Student: The target is an ABM domain-containing protein from Acetobacteraceae.

Target sequence: MPCGQYVPATQHKPKDSPAMTTSPLTIVAEFRIAAEHRAHFLELCAYDSAHSVADEAGCQRFEAVSPSDDPQTIILLEVYDDEAAFEAHLATPHFKVFETGVKELGAELVSLRKAARMAPVA

Starting minibinder sequence: GLSPAEKAAVAAEYKAILREFLAELAELIKDPEVSIDEIKKLAKKYRKKFKPLAGSGKPPVHLILAVINHMLEFDDKEDLMQFARPEIRYFSQ

Modelled complex:
């Protein structure tokens, strides 16, 4: 019997509310930054990351990564419980501080992608 | 650019000013009678102290200045204090 059916894992144990078989929302945000501002931009990313994880119930992970072959690109890998949790992040005071810093440092948002996690499940 | 010794001196000055700011801010917001204007006055005092440290290769002065400028945008004391407490935690590490 083929085992390729990858439905979200809630089919076995409904809880007090109907278990929705949705994956968390992943955000992949790519920035470009001038070399002379890279260190300051990374500190701004670390600030947003630390507050997001500590102060937002719906933020599961927030990582800033530097591609090894492109030092002027920084990628933010963010995981939220759902779309509403991401919208809540955008309304936080620490996001507003981050947003102001992006403008002041001239960092360019090259792309922002929303993704569902397909593996691992849950 | 700055020599390693000059960079170290600027970093030490930044940390000393930051420690003072966080200590005074933490003490000020313990007082339930503090006014929003008193909190903003403290923030403006330290904005003046941090600004000369801005520049290429200096410690994260842009970040603390952005935080201070955001503090100055609040119109409600409780909202300002709710913002400030996590900032004290973050910068005290």
């Amino acid at each position: 019997m083929p085992c390729g059916q990858y439905v979200p894992a809630t089919q076995h144990k409904p809880k007090d509310s109907p278990a929705m078989t949705t994956s968390p929302l992943t955000i992949v945000a790519e920035f470009r930054i001038a070399a002379e501002h890279r260190a300051h931009f990374l500190e701004l990313c670390a600030y947003d990351s630390a507050h997001s994880v500590a102060d937002e119930a719906g933020c599961q992970r927030f990582e800033a990564v530097s591609p090894s072959d492109d030092p002027q690109t920084i990628i933010l890998l963010e995981v939220y419980d759902d779309e509403a949790a991401f919208e809540a992040h955008l309304a936080t005071p620490h996001f507003k501080v981050f947003e102001t810093g992006v403008k002041e440092l001239g960092a360019e948002l090259v792309s922002l992608r929303k993704a569902a996690r397909m593996a691992p499940v849950a | 650019g700055l020599s390693p010794a000059e960079k170290a001196a600027v970093a030490a000055e930044y940390k000393a000013i930051l420690r003072e700011f966080l200590a005074e801010l933490a003490e000020l917001i313990k007082d339930p009678e503090v006014s929003i204007d008193e909190i903003k006055k403290l923030a403006k005092k330290y904005r003046k102290k941090f600004k000369p440290l801005a520049g290429s290769g200096k410690p994260p002065v842009h970040l603390i200045l952005a935080v201070i400028n955001h503090m100055l945008e609040f119109d409600d004391k409780e909202d300002l204090m709710q913002f400030a407490r996590p900032e004290i935690r973050y910068f005290s590490q």

Tutor: All the structures, and the effect of every sequence change, come from computational prediction rather than measurement.

Student: The first variant is P60S. In the starting binder, this helix 3 proline rests against the target's E43. What does a serine do?

Tutor: It is predicted to strengthen binding, so this variant becomes the current lead. S60 itself only grazes E43, but the binder's P59 now meets the target's A39 and E43, and the binder's L63 also reaches E43. Removing the rigid proline may let its neighbours settle closer to the target.

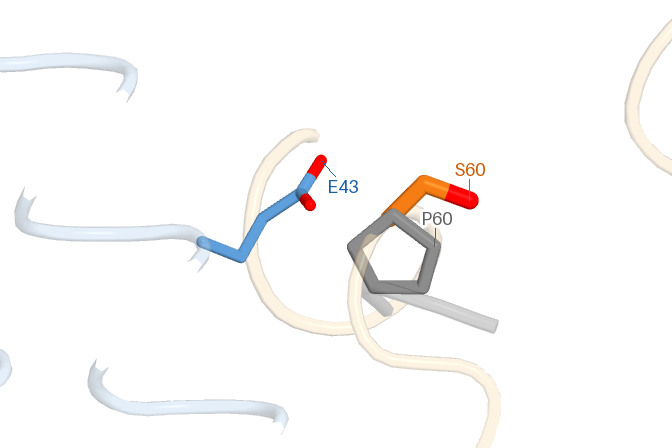
P60S beside the target's E43, with the old side chain in gray, the new one in orange and the target's residues in blue. These views use one predicted model apiece and draw its polar contacts as dashes; the text follows the consensus of the predictions, so the two can differ.

Student: What about S60E/E87D? S60 lies at the edge of the target's E43, while E87, in helix 4, leans on the target's Y47 and H51 and hydrogen-bonds to both.

Tutor: This variant is predicted to bind far more weakly, and it has no reliable placement on the target. Aspartate may be too short for those hydrogen bonds, and a glutamate at position 60 could repel E43. Either substitution, or both, could be responsible.

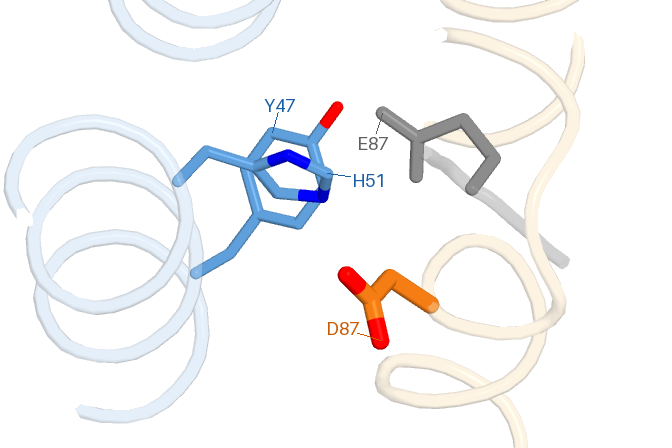
E87D, shown with the target's Y47 and H51.

Student: F83Y/Y90E changes two aromatic residues in helix 4. F83 touches the target's P93 and V97, and Y90 lies against its Y47, A50 and H51. How does that fare?

Tutor: The modelled interface deteriorates sharply, leaving no dependable bound structure. One substitution adds a hydroxyl beside a nonpolar patch, and the other trades a broad ring for a charge. Both could plausibly hurt, but this variant cannot separate them.

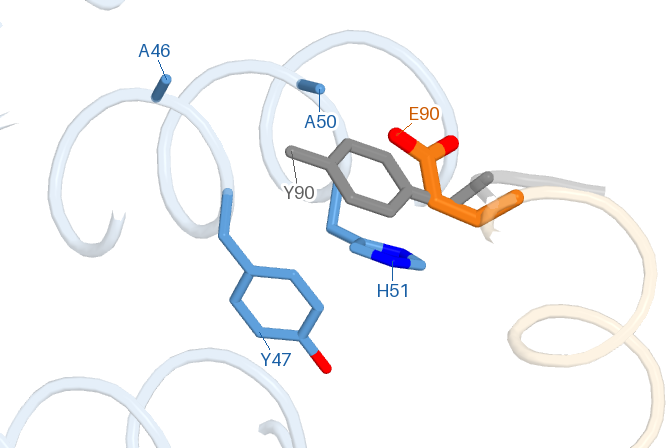
Y90E, shown with the target's A46, Y47, A50 and H51.

Student: And F83L/Y90R, at the same two positions?

Tutor: Predicted binding is again much weaker than for the current lead, and the docking is too uncertain to describe. Leucine keeps position 83 nonpolar but is smaller, while arginine puts a flexible, charged chain in place of a flat ring. Poorer packing at either site could account for it.

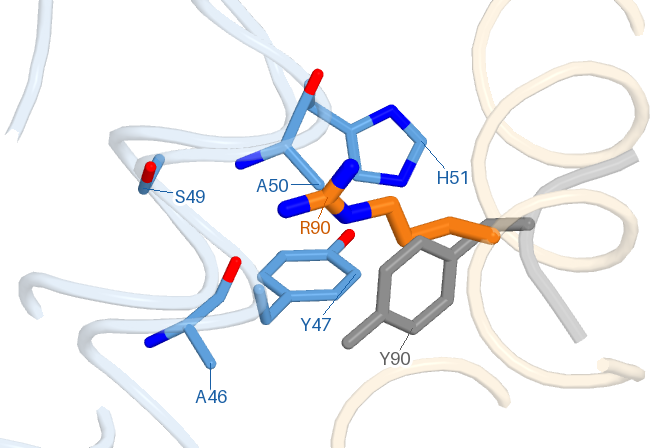
Y90R, with the variant laid onto the earlier design's pose, near the target's Y47, A50 and H51.

Student: Y90S changes only the tyrosine that covers the target's Y47, A50 and H51. What happens?

Tutor: That alone is predicted to weaken binding greatly, and no convincing complex emerges. Serine offers a hydroxyl but no ring, which suggests that the tyrosine's broad packing surface matters. Losing Y90 could therefore be enough to explain the two preceding results.

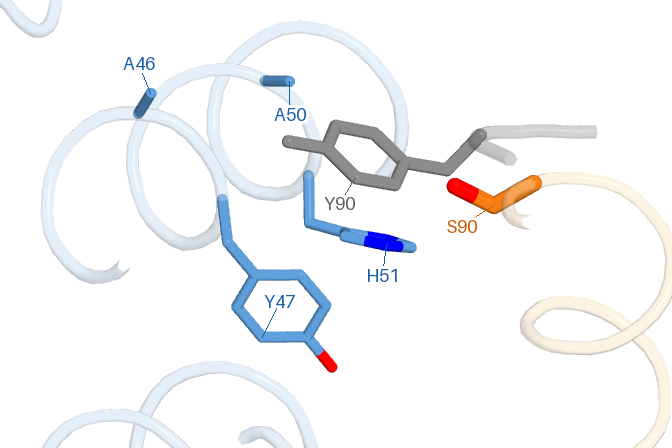
Y90S beside the target's A46, Y47, A50 and H51.

Student: H62E/L63F is in helix 3. In the current lead, H62 touches the target's H40, and L63 sits against its E43 and Y47. What is the result?

Tutor: The modelled interface deteriorates badly. E62 still touches H40, and F63 contacts the target's L44 and Y47. The binder's S60 gains a hydrogen bond to E43, but its V67 loses Y47 and its E87 stops leaning on the target's H51. The larger ring may disturb the fit around Y47, or the new charge may be unwelcome near the target's acidic residues; neither effect is isolated.

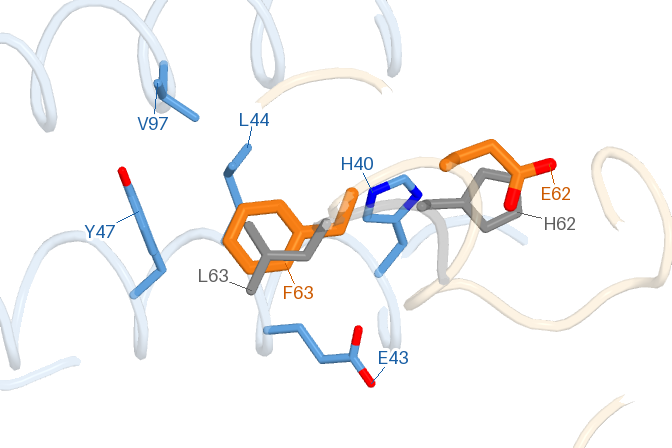
H62E and L63F among the target's H40, E43, L44, Y47 and V97.

Student: In G55P/H70F, the helix 2 glycine has no lasting contact with the target, while H70, in helix 3, meets the target's K96 and V97. How does this pair do?

Tutor: It is predicted to bind more tightly, and both substitutions join P60S in the current lead. F70 keeps those contacts and adds the target's P93, although the binder's E87 no longer presses against the target's H51. P55 stays clear of the target. A more hydrophobic side chain probably suits P93, V97 and the hydrocarbon stem of K96, but proline might also help by stiffening the binder, so the credit belongs to the pair.

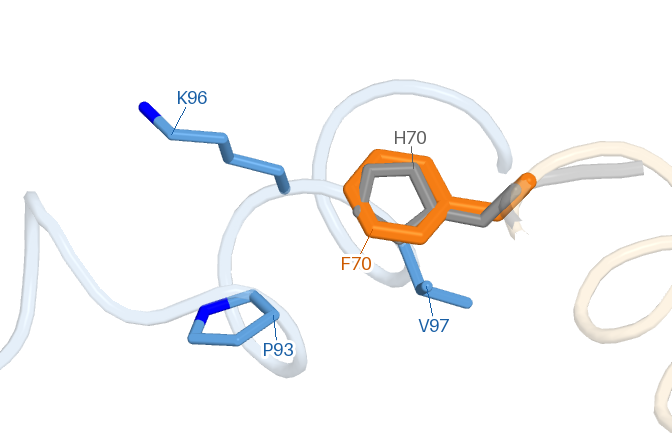
H70F beside the target's P93, K96 and V97.

Student: Y90V puts a small hydrophobic residue where the tyrosine meets the target's Y47, A50 and H51. What follows?

Tutor: A large loss in predicted binding. V90 reaches only H51. The binder's E87 now rests on H51 and its F91 on Y47, but these contacts do not make up the difference. Valine seems too small to span the patch.

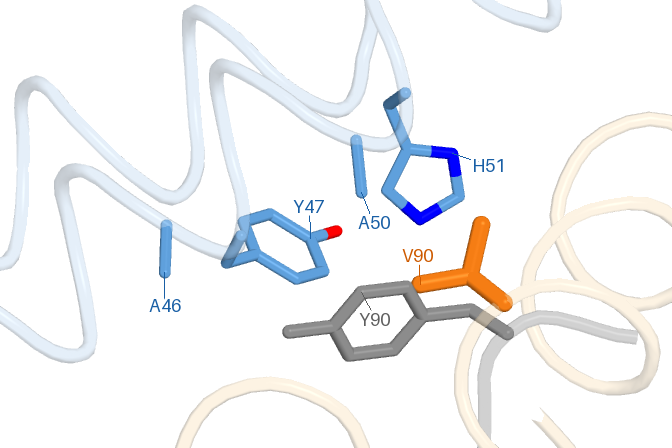
Y90V, shown with the target's A46, Y47, A50 and H51.

Student: What does F83S do, at the ring that lies on the target's P93 and V97?

Tutor: It is predicted to weaken binding severely, and the binder's position becomes uncertain. Here the effect belongs to position 83 alone. A small polar side chain presumably leaves that hydrophobic surface uncovered, and it may also give the binder's own helices less support.

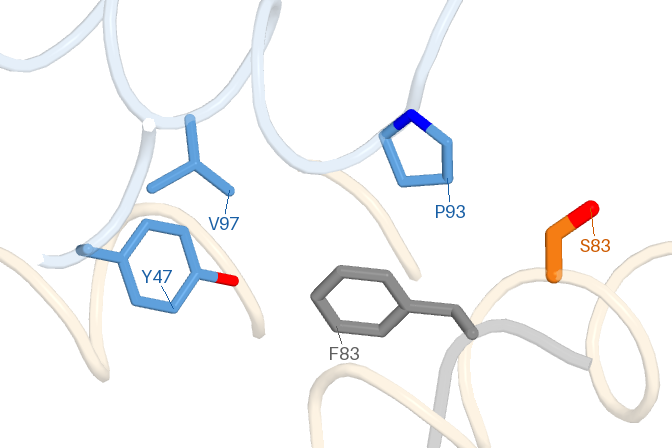
F83S near the target's Y47, P93 and V97.

Student: R89, in helix 4, forms a salt bridge with the target's D55. How does R89D compare?

Tutor: This variant is predicted to bind more weakly, though the drop is less severe than for F83S. D89 makes no stable contact with the target, while the binder's E87 regains its packing against the target's H51. The salt bridge is gone, but the cost may come from placing a negative charge near the negative D55.

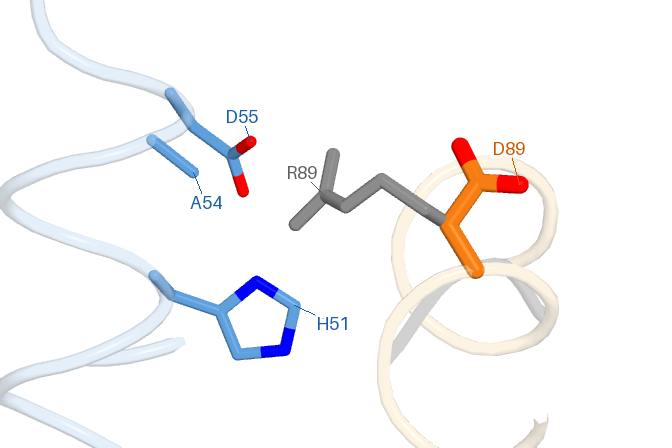
R89D near the target's H51, A54 and D55.

Student: E87Y replaces the glutamate that hydrogen-bonds to the target's Y47 and H51. What is predicted?

Tutor: Much weaker binding, with no trustworthy arrangement of the two proteins. A carboxylate can accept hydrogen bonds from both partners at once. Tyrosine probably cannot reproduce that geometry, and its ring may crowd the site. A need for glutamate's particular reach would also fit the earlier variant containing E87D.

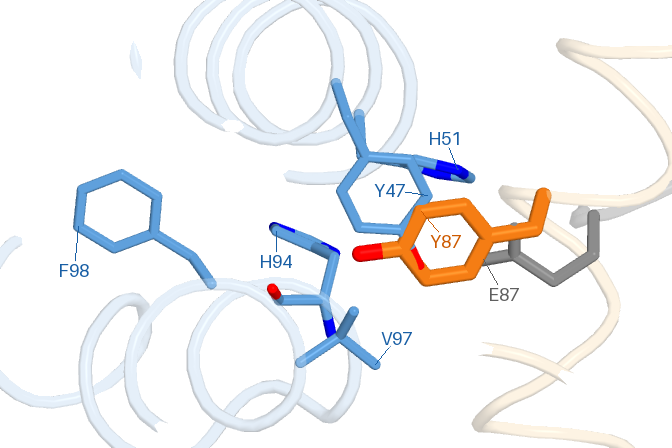
E87Y, with the variant laid onto the earlier design's pose, among the target's Y47, H51, H94, V97 and F98.

Student: With Y90I, isoleucine takes the tyrosine's place on the target's Y47, A50 and H51. How does it do?

Tutor: The modelled interface deteriorates markedly. I90 touches A50 and H51 but misses Y47. As with valine, the binder's F91 picks up Y47 and its E87 leans on H51. Hydrophobicity alone appears insufficient, and the likely requirement is the length and flat face of the aromatic side chain.

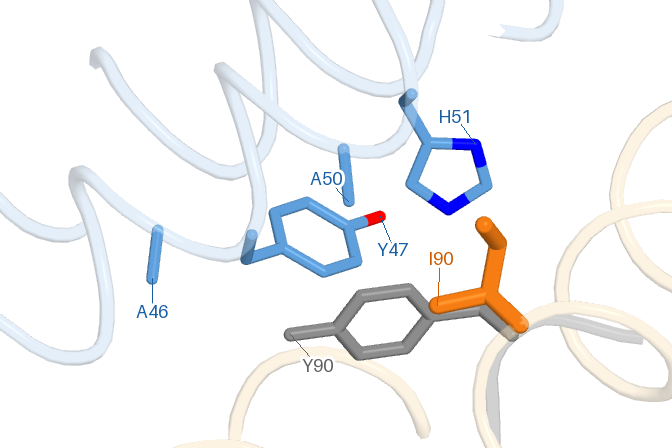
Y90I beside the target's A46, Y47, A50 and H51.

Student: What about H62L, where the histidine touches the target's H40?

Tutor: Predicted binding is essentially unchanged, so the current lead keeps its histidine. L62 rests on H40 as well, which suggests that this contact does not depend on the imidazole ring.

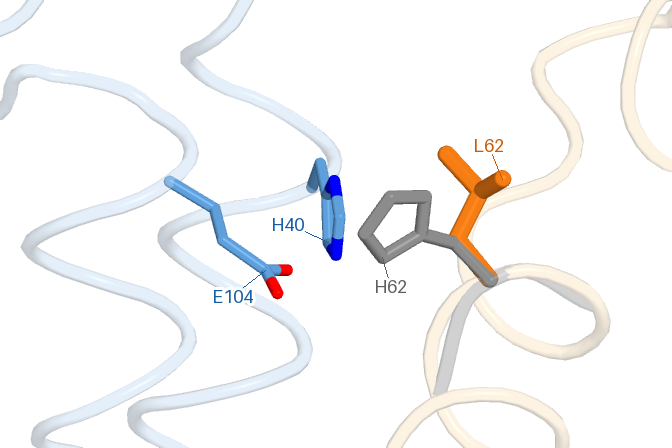
H62L, shown with the target's H40 and E104.

Student: L63 lies against the target's E43 and Y47. What happens with L63R?

Tutor: It is predicted to bind far more weakly. R63 keeps both contacts and even forms a salt bridge with E43. Elsewhere, however, the binder's P59 loses the target's H40, and its R89 loses the salt bridge to the target's D55. Fitting a long, charged side chain into this spot may shift the whole binder, so an attractive new ion pair can come with a net loss.

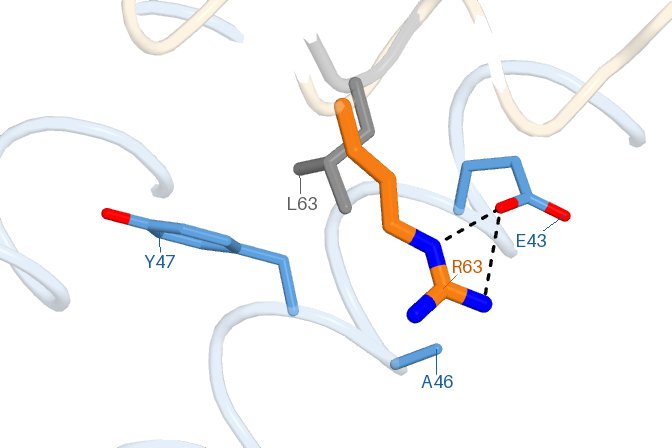
L63R, with the old binder laid onto the new pose, beside the target's E43, A46 and Y47.

Student: A66, in helix 3, has no consistent contact with the target. What does A66L do?

Tutor: The modelled interface improves, and A66L is carried into the current lead. L66 reaches the target's T100 and G101, while the binder's H62 gains a hydrogen bond to the target's E104 and a contact with its L105. Glycine has no side chain, so G101 probably leaves a hollow on the target helix that leucine can fill and alanine cannot.

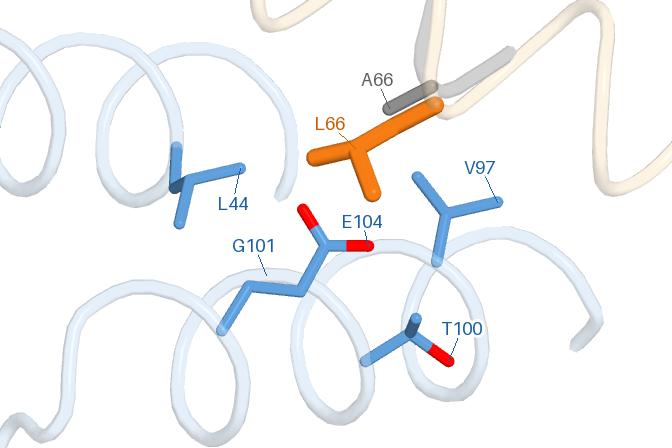
A66L among the target's L44, V97, T100, G101 and E104.

Student: F70V/R89S alters the ring on the target's P93, K96 and V97, along with the arginine paired with its D55. How does that compare?

Tutor: Predicted binding stays about level, and the current lead stands. V70 keeps K96 and V97, and S89 does not engage the target. The binder's F83 loses V97, but its V67 gains that residue and its F74 takes up P93, which may compensate. The salt bridge looks dispensable here, which points to repulsion as the trouble with R89D.

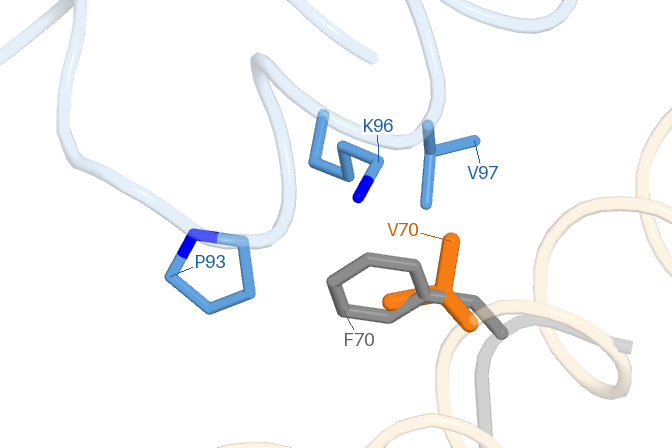
F70V, from the F70V/R89S variant, beside the target's P93, K96 and V97.

Student: And F70V alone, at that same patch, with R89 left in place?

Tutor: The modelled interface again holds steady, so F70 remains. V70 touches the target's K96 and V97, and once more the binder's V67 and F74 reach V97 and P93, respectively. Its neighbours seem able to cover for a smaller nonpolar residue. The similar outcomes with and without R89S also suggest that serine costs little at position 89.

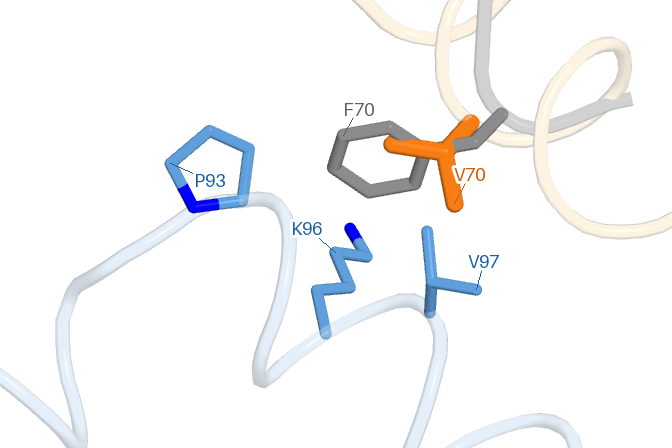
F70V alone, shown with the target's P93, K96 and V97.

Student: Which design comes out best overall?

Tutor: The one carrying G55P/P60S/A66L/H70F. It is predicted to bind far more tightly than the starting design, and its interface is modelled with confidence.

Final sequence: GLSPAEKAAVAAEYKAILREFLAELAELIKDPEVSIDEIKKLAKKYRKKFKPLAPSGKPSVHLILLVINFMLEFDDKEDLMQFARPEIRYFSQ

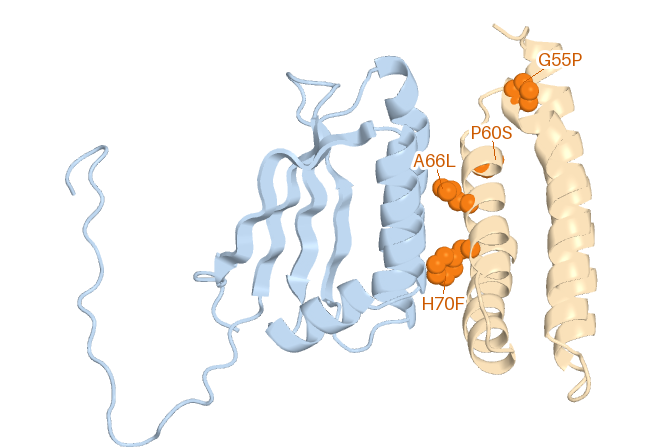
The whole final complex, with the target in pale blue, the binder in pale orange and the side chains that differ from the start as orange spheres.

Student: So what does this target want from a binder?

Tutor: The predictions favor three anchors on binder helix 4. Y90 lays an aromatic ring across the target's Y47, A50 and H51, E87 hydrogen-bonds to that same Y47 and H51, and F83 covers the target's P93 and V97. Every lone substitution tried at these positions greatly weakens predicted binding.

On binder helix 3, they favor well-fitted nonpolar side chains: leucine at 63 against the target's E43 and Y47, leucine at 66 over its T100 and G101, and phenylalanine or valine at 70 by its K96 and V97. Serine is preferred to proline at binder position 60. There is more freedom at 62, where leucine matches histidine before A66L is added, and at 89, where serine is tolerated alongside F70V.

The predictions argue against a small polar residue at binder position 83, a bulky ring at 87 and the loss of the aromatic ring at 90. They also disfavor an acidic residue facing the target's D55, and arginine at binder position 63, even though it forms a salt bridge.